Client: The target is ribosome-binding factor A from Chloroflexota: MPSRRIERINHLLRQEIADLLTREVKDATLHSALISITDVETSSDLRSAKVYFSVYGDEEEIKAAEAHLKRASGFLHHNLKERLDLRHTPYLEFVVDRSLARGDRIMRLMRTIEEERGHQEP

The starting antibody Fv, numbered sequentially along each chain, is: VH: QVQLQESGPGLVKPSETLSLTCTVSGYSITRLIDYNWIRQPFGKGLEWMGYIDDDGKTSFNPSLKNRVTISRDTSKNQFSLKLSSVTAADTAVYYCARQDLRTDMEYWGQGTTVTVSS VL: DIQMTQSPSSLSASVGDRVTITCRASQDTDDELNWYQQKPGKAPKLLIYYADSLQSGVPSRFSGSGSGTDYTFTISSLQPEDIATYFCQQYFKSPYTFGGGTKLEIK

The predicted pose of the binder on its target:
């Protein structure tokens, strides 16, 4: 288990990377793909982070998303550095998270149940 | 520059609740911050009592057996400690401390002595 | 709970001496370990964080090293103003715990 400090940083990075991908990245492939940032694992020295992502799609869509995320990594690192005041801003390695594909059916069922009952406020 | 100051009664009767407030002043960033209470009984070392974070989530030292509550008033830049059912063993210097998890900067108050006596 | 065993409990040294204090954790703390200086009647002051990183404004004669369960705090050349009690503290896992302290005196 990572320390509480690293868990807090992982959660912050997950939120900020997802926001950057939505609001600042202009890559058409990344916008058309259903990409979720599912987890972040930051090294204890804050110099590197593994960014787990999933794509709702086939292997070709996953490979395309991965390639485009790798090309965007410098832009994401730069924007994270400007947004965050961490001791070091980690360099990002994007890793496909295939566990969401196995759980995707459960998530769709849960969303359907929530829509039948009405939306919950965040 | 961030500064912390403890305030509260210096004398508390046995079985009552010890209540302290820490006021944070100066410019401060509010994300990834832990607000801690630490005490030092006379002749003993330092004991971490617990924290409340910037999301309001708390963690307490189990050695205090659910006697501790920590809360925040963000509008006043304050956080508070309550320790219930005090005994003479709770006589100590009480410190508040603010830890910035982003920069590893940490600021402590000067401490306030609380004596538990009839 | 992670136990922090600090040694020695007290230490006498001369101005200019190299001073070494050790801390052993009962389990790996992944370098999430602080060193504090406490002068009489004062709050503890953070000197070293993340095992080996110097806090802003702290003189370079102070340093930290170690990893895993074994950590070392060093004063390279002792100064008169360094009379204090020194503590380690782990912040890897709650409850956060402190070492028992080392009282440093000047001969």
């Amino acid at each position: 288990m990572p320390s509480r400090r690293i868990e807090r940083i992982n959660h912050l990075l997950r939120q900020e990377i997802a926001d950057l991908l939505t609001r600042e990245v202009k890559d058409a492939t990344l916008h058309s793909a259903l990409i979720s940032i599912t987890d972040v694992e930051t090294s204890s020295d804050l110099r590197s982070a593994k960014v787990y992502f999933s794509v709702y799609g086939d292997e070709e869509e996953i490979k395309a998303a991965e390639a485009h995320l790798k090309r965007a990594s410098g832009f994401l690192h730069h924007n994270l550095k400007e947004r965050l005041d961490l001791r070091h801003t980690p360099y990002l390695e994007f890793v496909v998270d295939r566990s969401l594909a196995r759980g995707d059916r459960i998530m769709r069922l849960m969303r359907t149940i929530e829509e039948e009952r009405g939306h919950q406020e965040p | 520059q961030v500064q912390l100051q403890e305030s509260g009664p210096g004398l508390v009767k046995p079985s009552e609740t010890l209540s302290l407030t820490c006021t944070v002043s100066g410019y401060s960033i509010t994300r990834l911050i832990d607000y801690n209470w630490i005490r030092q009984p006379f002749g003993k070392g330092l004991e971490w009592m617990g924290y409340i974070d910037d999301d309001g989530k708390t963690s307490f030292n189990p050695s205090l057996k659910n006697r501790v509550t920590i809360s925040r008033d963000t509008s006043k830049n304050q956080f508070s400690l309550k320790l219930s059912s005090v005994t003479a063993a709770d006589t100590a210097v009480y410190y508040c401390a603010r830890q910035d998890l982003r920069t590893d900067m940490e600021y402590w108050g000067q401490g306030t002595t609380v004596t538990v006596s009839s | 709970d992670i136990q922090m065993t600090q040694s020695p409990s007290s230490l006498s040294a001369s101005v200019g001496d190299r001073v070494t204090i050790t801390c052993r954790a009962s389990q790996d703390t992944d370098d999430e370990l602080n060193w504090y200086q406490q002068k009489p009647g004062k709050a503890p002051k953070l000197l070293i964080y993340y095992a080996d990183s110097l806090q802003s404004g702290v003189p370079s004669r102070f340093s930290g090293s170690g990893s895993g369960t074994d950590y070392t705090f060093t004063i390279s050349s002792l100064q008169p103003e360094d009379i204090a009690t020194y503590f380690c503290q782990q912040y890897f896992k709650s409850p956060y715990t402190f070492g028992g302290g080392t009282k440093l005196e000047i001969k």

Consultant: Every structure here, and every gain, loss or tie in binding, is a computed estimate rather than a measurement.

Client: The first trial is heavy D54S. In CDR-H2, D54 forms a salt bridge with target R8. What happens?

Consultant: The mutation is predicted to impair binding, and the complex can no longer be modelled reliably. Serine is neutral, so losing the charge pairing with R8 is the likely cause.

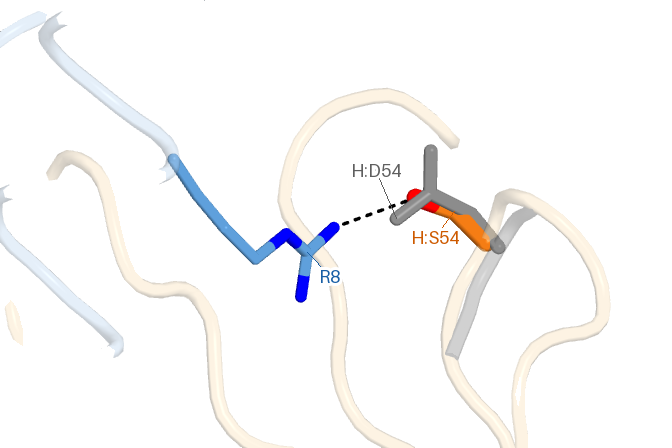
Heavy D54S beside target R8, with the old side chain gray, the new one orange and the target's residues blue. In every panel, a dashed line is a polar contact in that particular model; the discussion ignores those that don't recur across predictions.

Client: What about heavy Y51F? This CDR-H2 tyrosine hydrogen-bonds to target R4 and rests against it.

Consultant: Predicted binding is essentially unchanged, so the starting design remains the current lead. Phenylalanine keeps the contact with R4 but not the hydrogen bond, suggesting that the hydroxyl adds little.

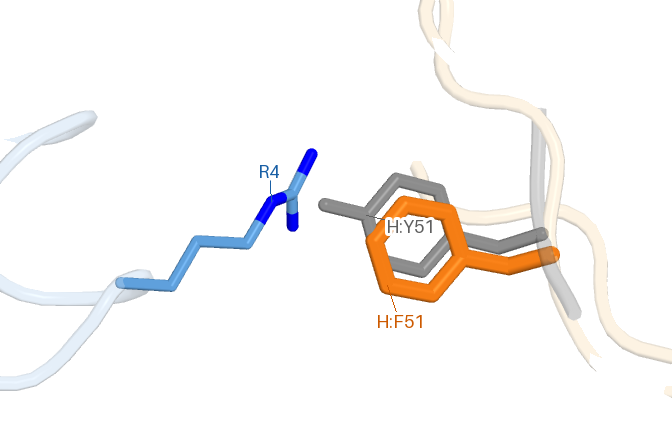
Heavy Y51F with target R4.

Client: Next is heavy D53Q + light Y91E. D53 in CDR-H2 makes salt bridges to target R4 and R8 and lies against R8, while Y91 in CDR-L3 only grazes target R5.

Consultant: The pair underperforms in silico and yields no trustworthy binding geometry. Removing a charge shared by two arginines is a plausible cause, but neither mutation is tested alone.

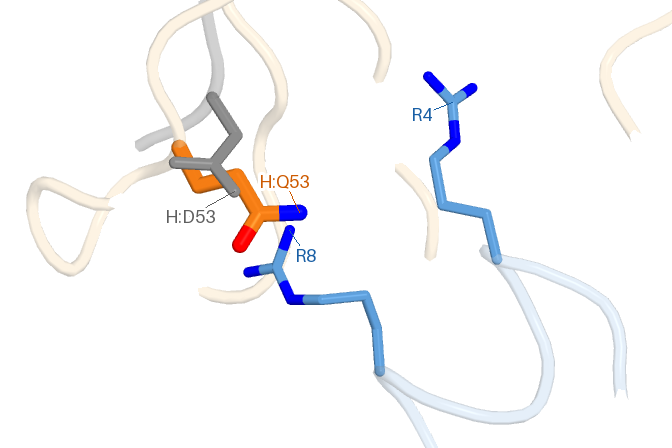
Heavy D53Q with target R4 and R8.

Client: And heavy L101V, in CDR-H3? The leucine touches target R8 and has a backbone hydrogen bond with R5.

Consultant: It is expected neither to help nor to hurt, and is not kept. Valine sits against R5, as light Y50 now does, while heavy D104 loses its salt bridge to that arginine. These changes may roughly cancel.

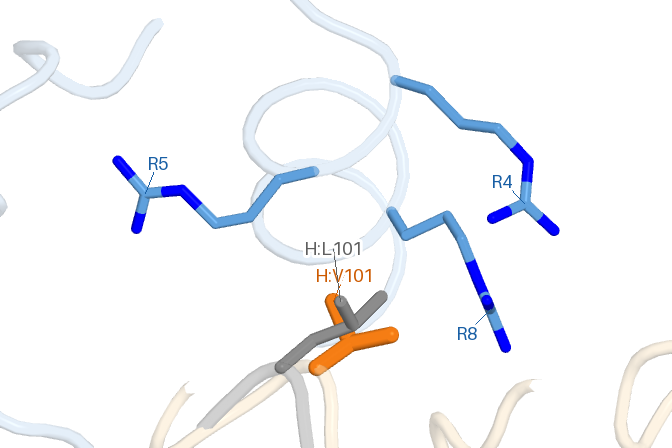
Heavy L101V with target R4, R5 and R8.

Client: How does heavy D34N + light D30L fare? D34 in CDR-H1 pairs with target R4 and R8, and D30 in CDR-L1 hydrogen-bonds to target S44.

Consultant: This combination is expected to hurt, and its placement on the target is uncertain. It removes two negative charges from a binder facing an arginine-rich surface, which may explain the result, though either mutation could be responsible.

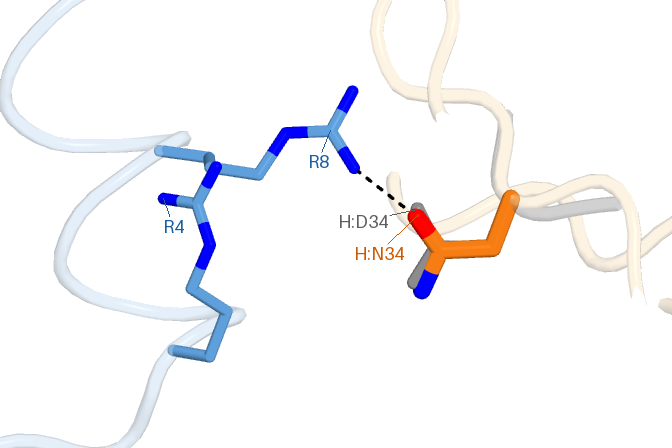
Heavy D34N with target R4 and R8.

Client: Heavy D54Y returns to the aspartate that pairs with target R8. How does a ring do there?

Consultant: Tyrosine underperforms in silico, leaving no dependable model of the complex. Aromatic rings can stack on arginine, but here that apparently cannot replace the charge.

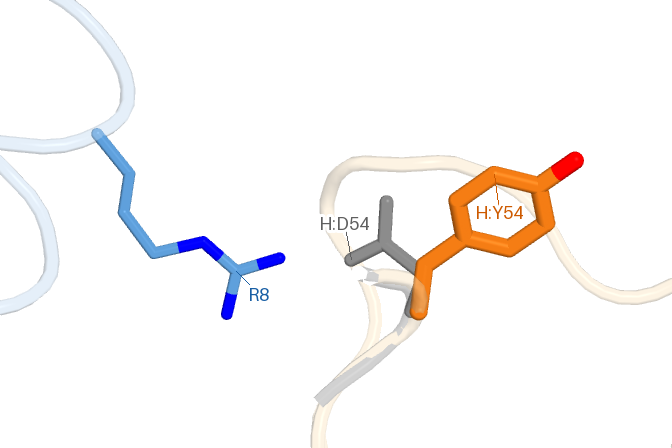
Heavy D54Y with target R8.

Client: Then comes heavy D34E + light F92Y. D34 has its salt bridges to target R4 and R8, and F92 in CDR-L3 lies against target S3.

Consultant: Together they are predicted to improve binding, and both enter the current lead. Y92 stays on S3 and adds a hydrogen bond to the backbone of target M1. E34 keeps the charge but only brushes R4, and heavy Y51 stops resting on that arginine. The new hydrogen bond could drive the gain, but the two mutations cannot be judged separately.

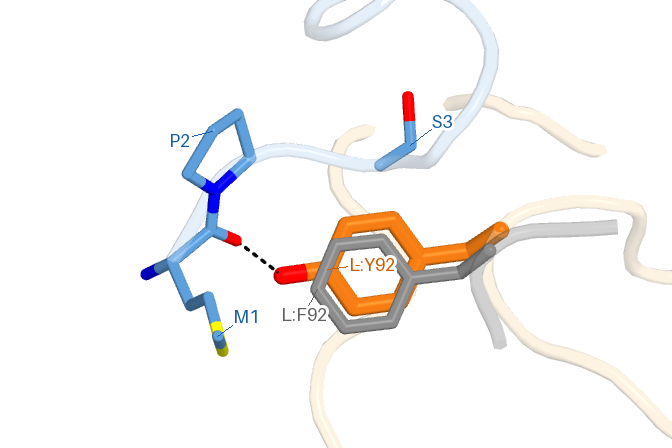
Light F92Y with target M1, P2 and S3.

Client: On that lead, what does heavy D54I do? The aspartate's partner is still target R8.

Consultant: It is predicted to impair binding severely, with no credible arrangement of the complex. Small polar, aromatic and branched hydrophobic replacements have all fallen short, which points to the negative charge as what matters.

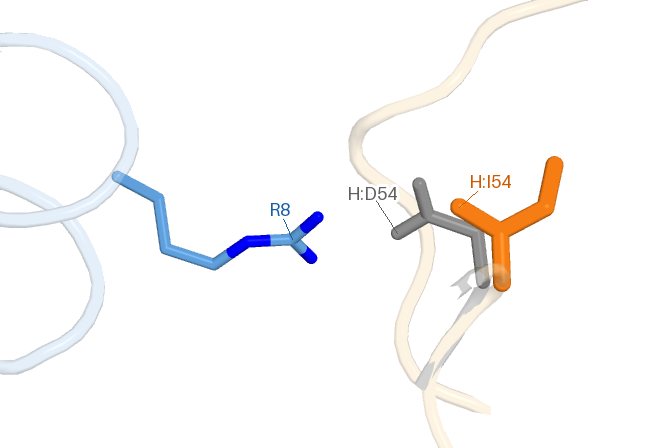
Heavy D54I, laid onto the earlier design's pose, with target R8.

Client: What of light K93R? This CDR-L3 lysine makes only glancing contact with target M1.

Consultant: Arginine outperforms lysine in silico and joins the current lead. It hydrogen-bonds to the backbone of target M1 and P2, and heavy T103 gains contact with target D85. With its longer reach and multiple donors, arginine probably suits the exposed carbonyls at the target's N-terminus.

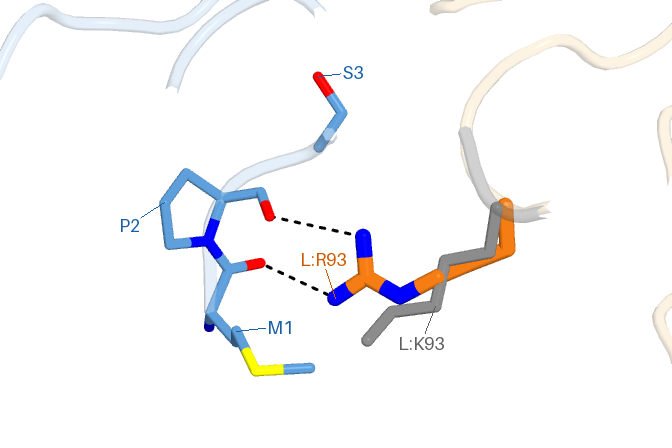
Light K93R with target M1, P2 and S3.

Client: Now light Y50S, in CDR-L2. The tyrosine lies against target S44, D45 and R87, hydrogen-bonding to S44 and the backbone of D45.

Consultant: That is expected to hurt badly. Serine makes no lasting contact with the target, light D30 loses its hydrogen bond to S44, and heavy T103 leaves D85. Contacts gained elsewhere, including a salt bridge from heavy E34 to target R4, do not compensate. Serine seems too short to span these two target loops.

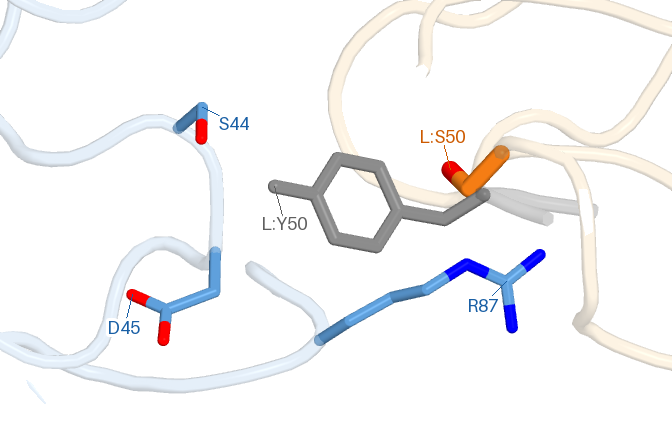
Light Y50S with target S44, D45 and R87.

Client: What happens with heavy L32D? This CDR-H1 leucine nestles against target R8 and L12.

Consultant: Predicted binding falls sharply, and the model settles on no reliable complex. Although R8 is positive, this spot probably needs a nonpolar side chain against L12 and the hydrocarbon stem of R8, where a carboxylate would be costly to bury.

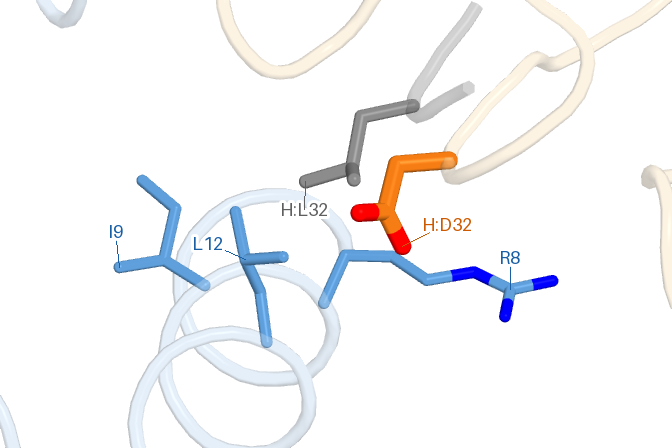
Heavy L32D with target R8, I9 and L12.

Client: And heavy D104Y? In CDR-H3, D104 forms salt bridges with target R5 and R87.

Consultant: The variant underperforms by a wide margin in silico. Tyrosine touches R5 and hydrogen-bonds to it, but both salt bridges go. Despite added contacts at R4 and R8, heavy R102 and light Y49 lose their interactions with R87, and heavy T103 leaves D85. The aspartate likely secures the target's helix and loop at once.

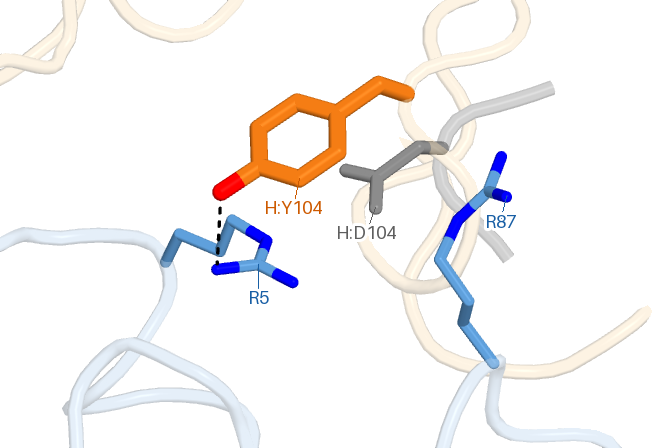
Heavy D104Y with target R5 and R87.

Client: Heavy Q99L changes a CDR-H3 residue with no consistent target contact. What is the prediction?

Consultant: It is expected to hurt greatly. Leucine does not engage the target either, so direct contacts do not explain this. Light Y49 loses R87 and light Y50 loses part of its hold on S44 and D45, even as the heavy chain gains contacts at R4 and R8. Glutamine may support the shape of the binding loops.

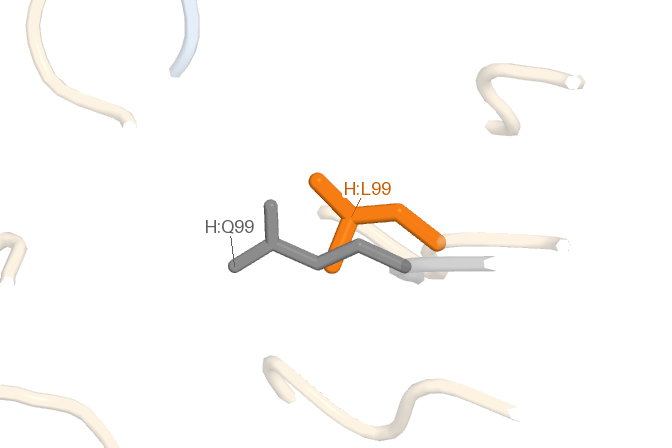
Heavy Q99L, with no target residue close enough to be drawn.

Client: How about light Y49L, a framework position whose tyrosine leans on target R87?

Consultant: This mutation is predicted to improve binding and is kept. Leucine still touches R87, and heavy K57 now rests against target R4, despite their like charges. The contacts offer no clear explanation, though the smaller side chain may fit better.

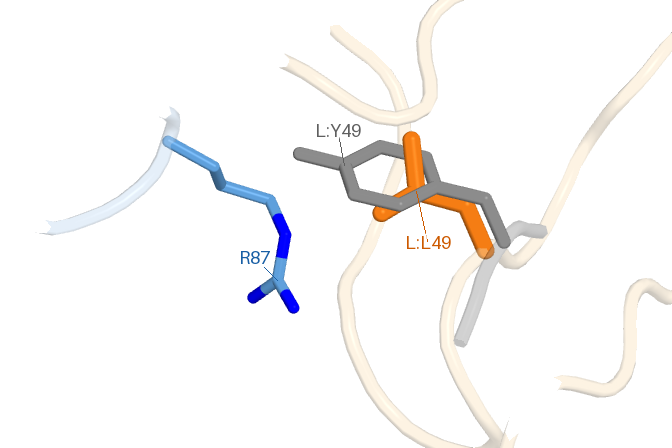
Light Y49L with target R87.

Client: Which design is best overall?

Consultant: The one carrying heavy D34E + light Y49L + light F92Y + light K93R. It far outperforms the start in silico, although its modelled interface is only moderately certain. Its sequence is: VH: QVQLQESGPGLVKPSETLSLTCTVSGYSITRLIEYNWIRQPFGKGLEWMGYIDDDGKTSFNPSLKNRVTISRDTSKNQFSLKLSSVTAADTAVYYCARQDLRTDMEYWGQGTTVTVSS VL: DIQMTQSPSSLSASVGDRVTITCRASQDTDDELNWYQQKPGKAPKLLILYADSLQSGVPSRFSGSGSGTDYTFTISSLQPEDIATYFCQQYYRSPYTFGGGTKLEIK

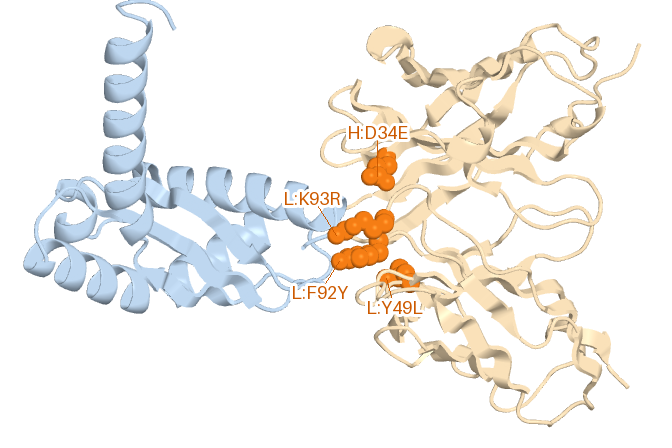
The whole final complex, with the target pale blue, the binder pale orange and the side chains that differ from the start as orange spheres.

Client: What does this target want from a binder?

Consultant: The predictions favor acidic side chains facing its arginines: heavy D54 at R8, heavy D104 between R5 and R87, and probably heavy D53 at R4 and R8. They also favor nonpolar heavy L32 against target L12, a large hydrogen-bonding ring at light 50 across S44, D45 and R87, and leucine at light 49. At the target's N-terminal backbone they favor hydrogen-bond donors, namely light R93 and possibly light Y92.

Heavy Y51F and heavy L101V appear tolerated. Avoid neutralizing the key aspartates, putting an acid at heavy 32, shrinking light Y50, or assuming that a residue like heavy Q99 is free to change because it does not touch the target.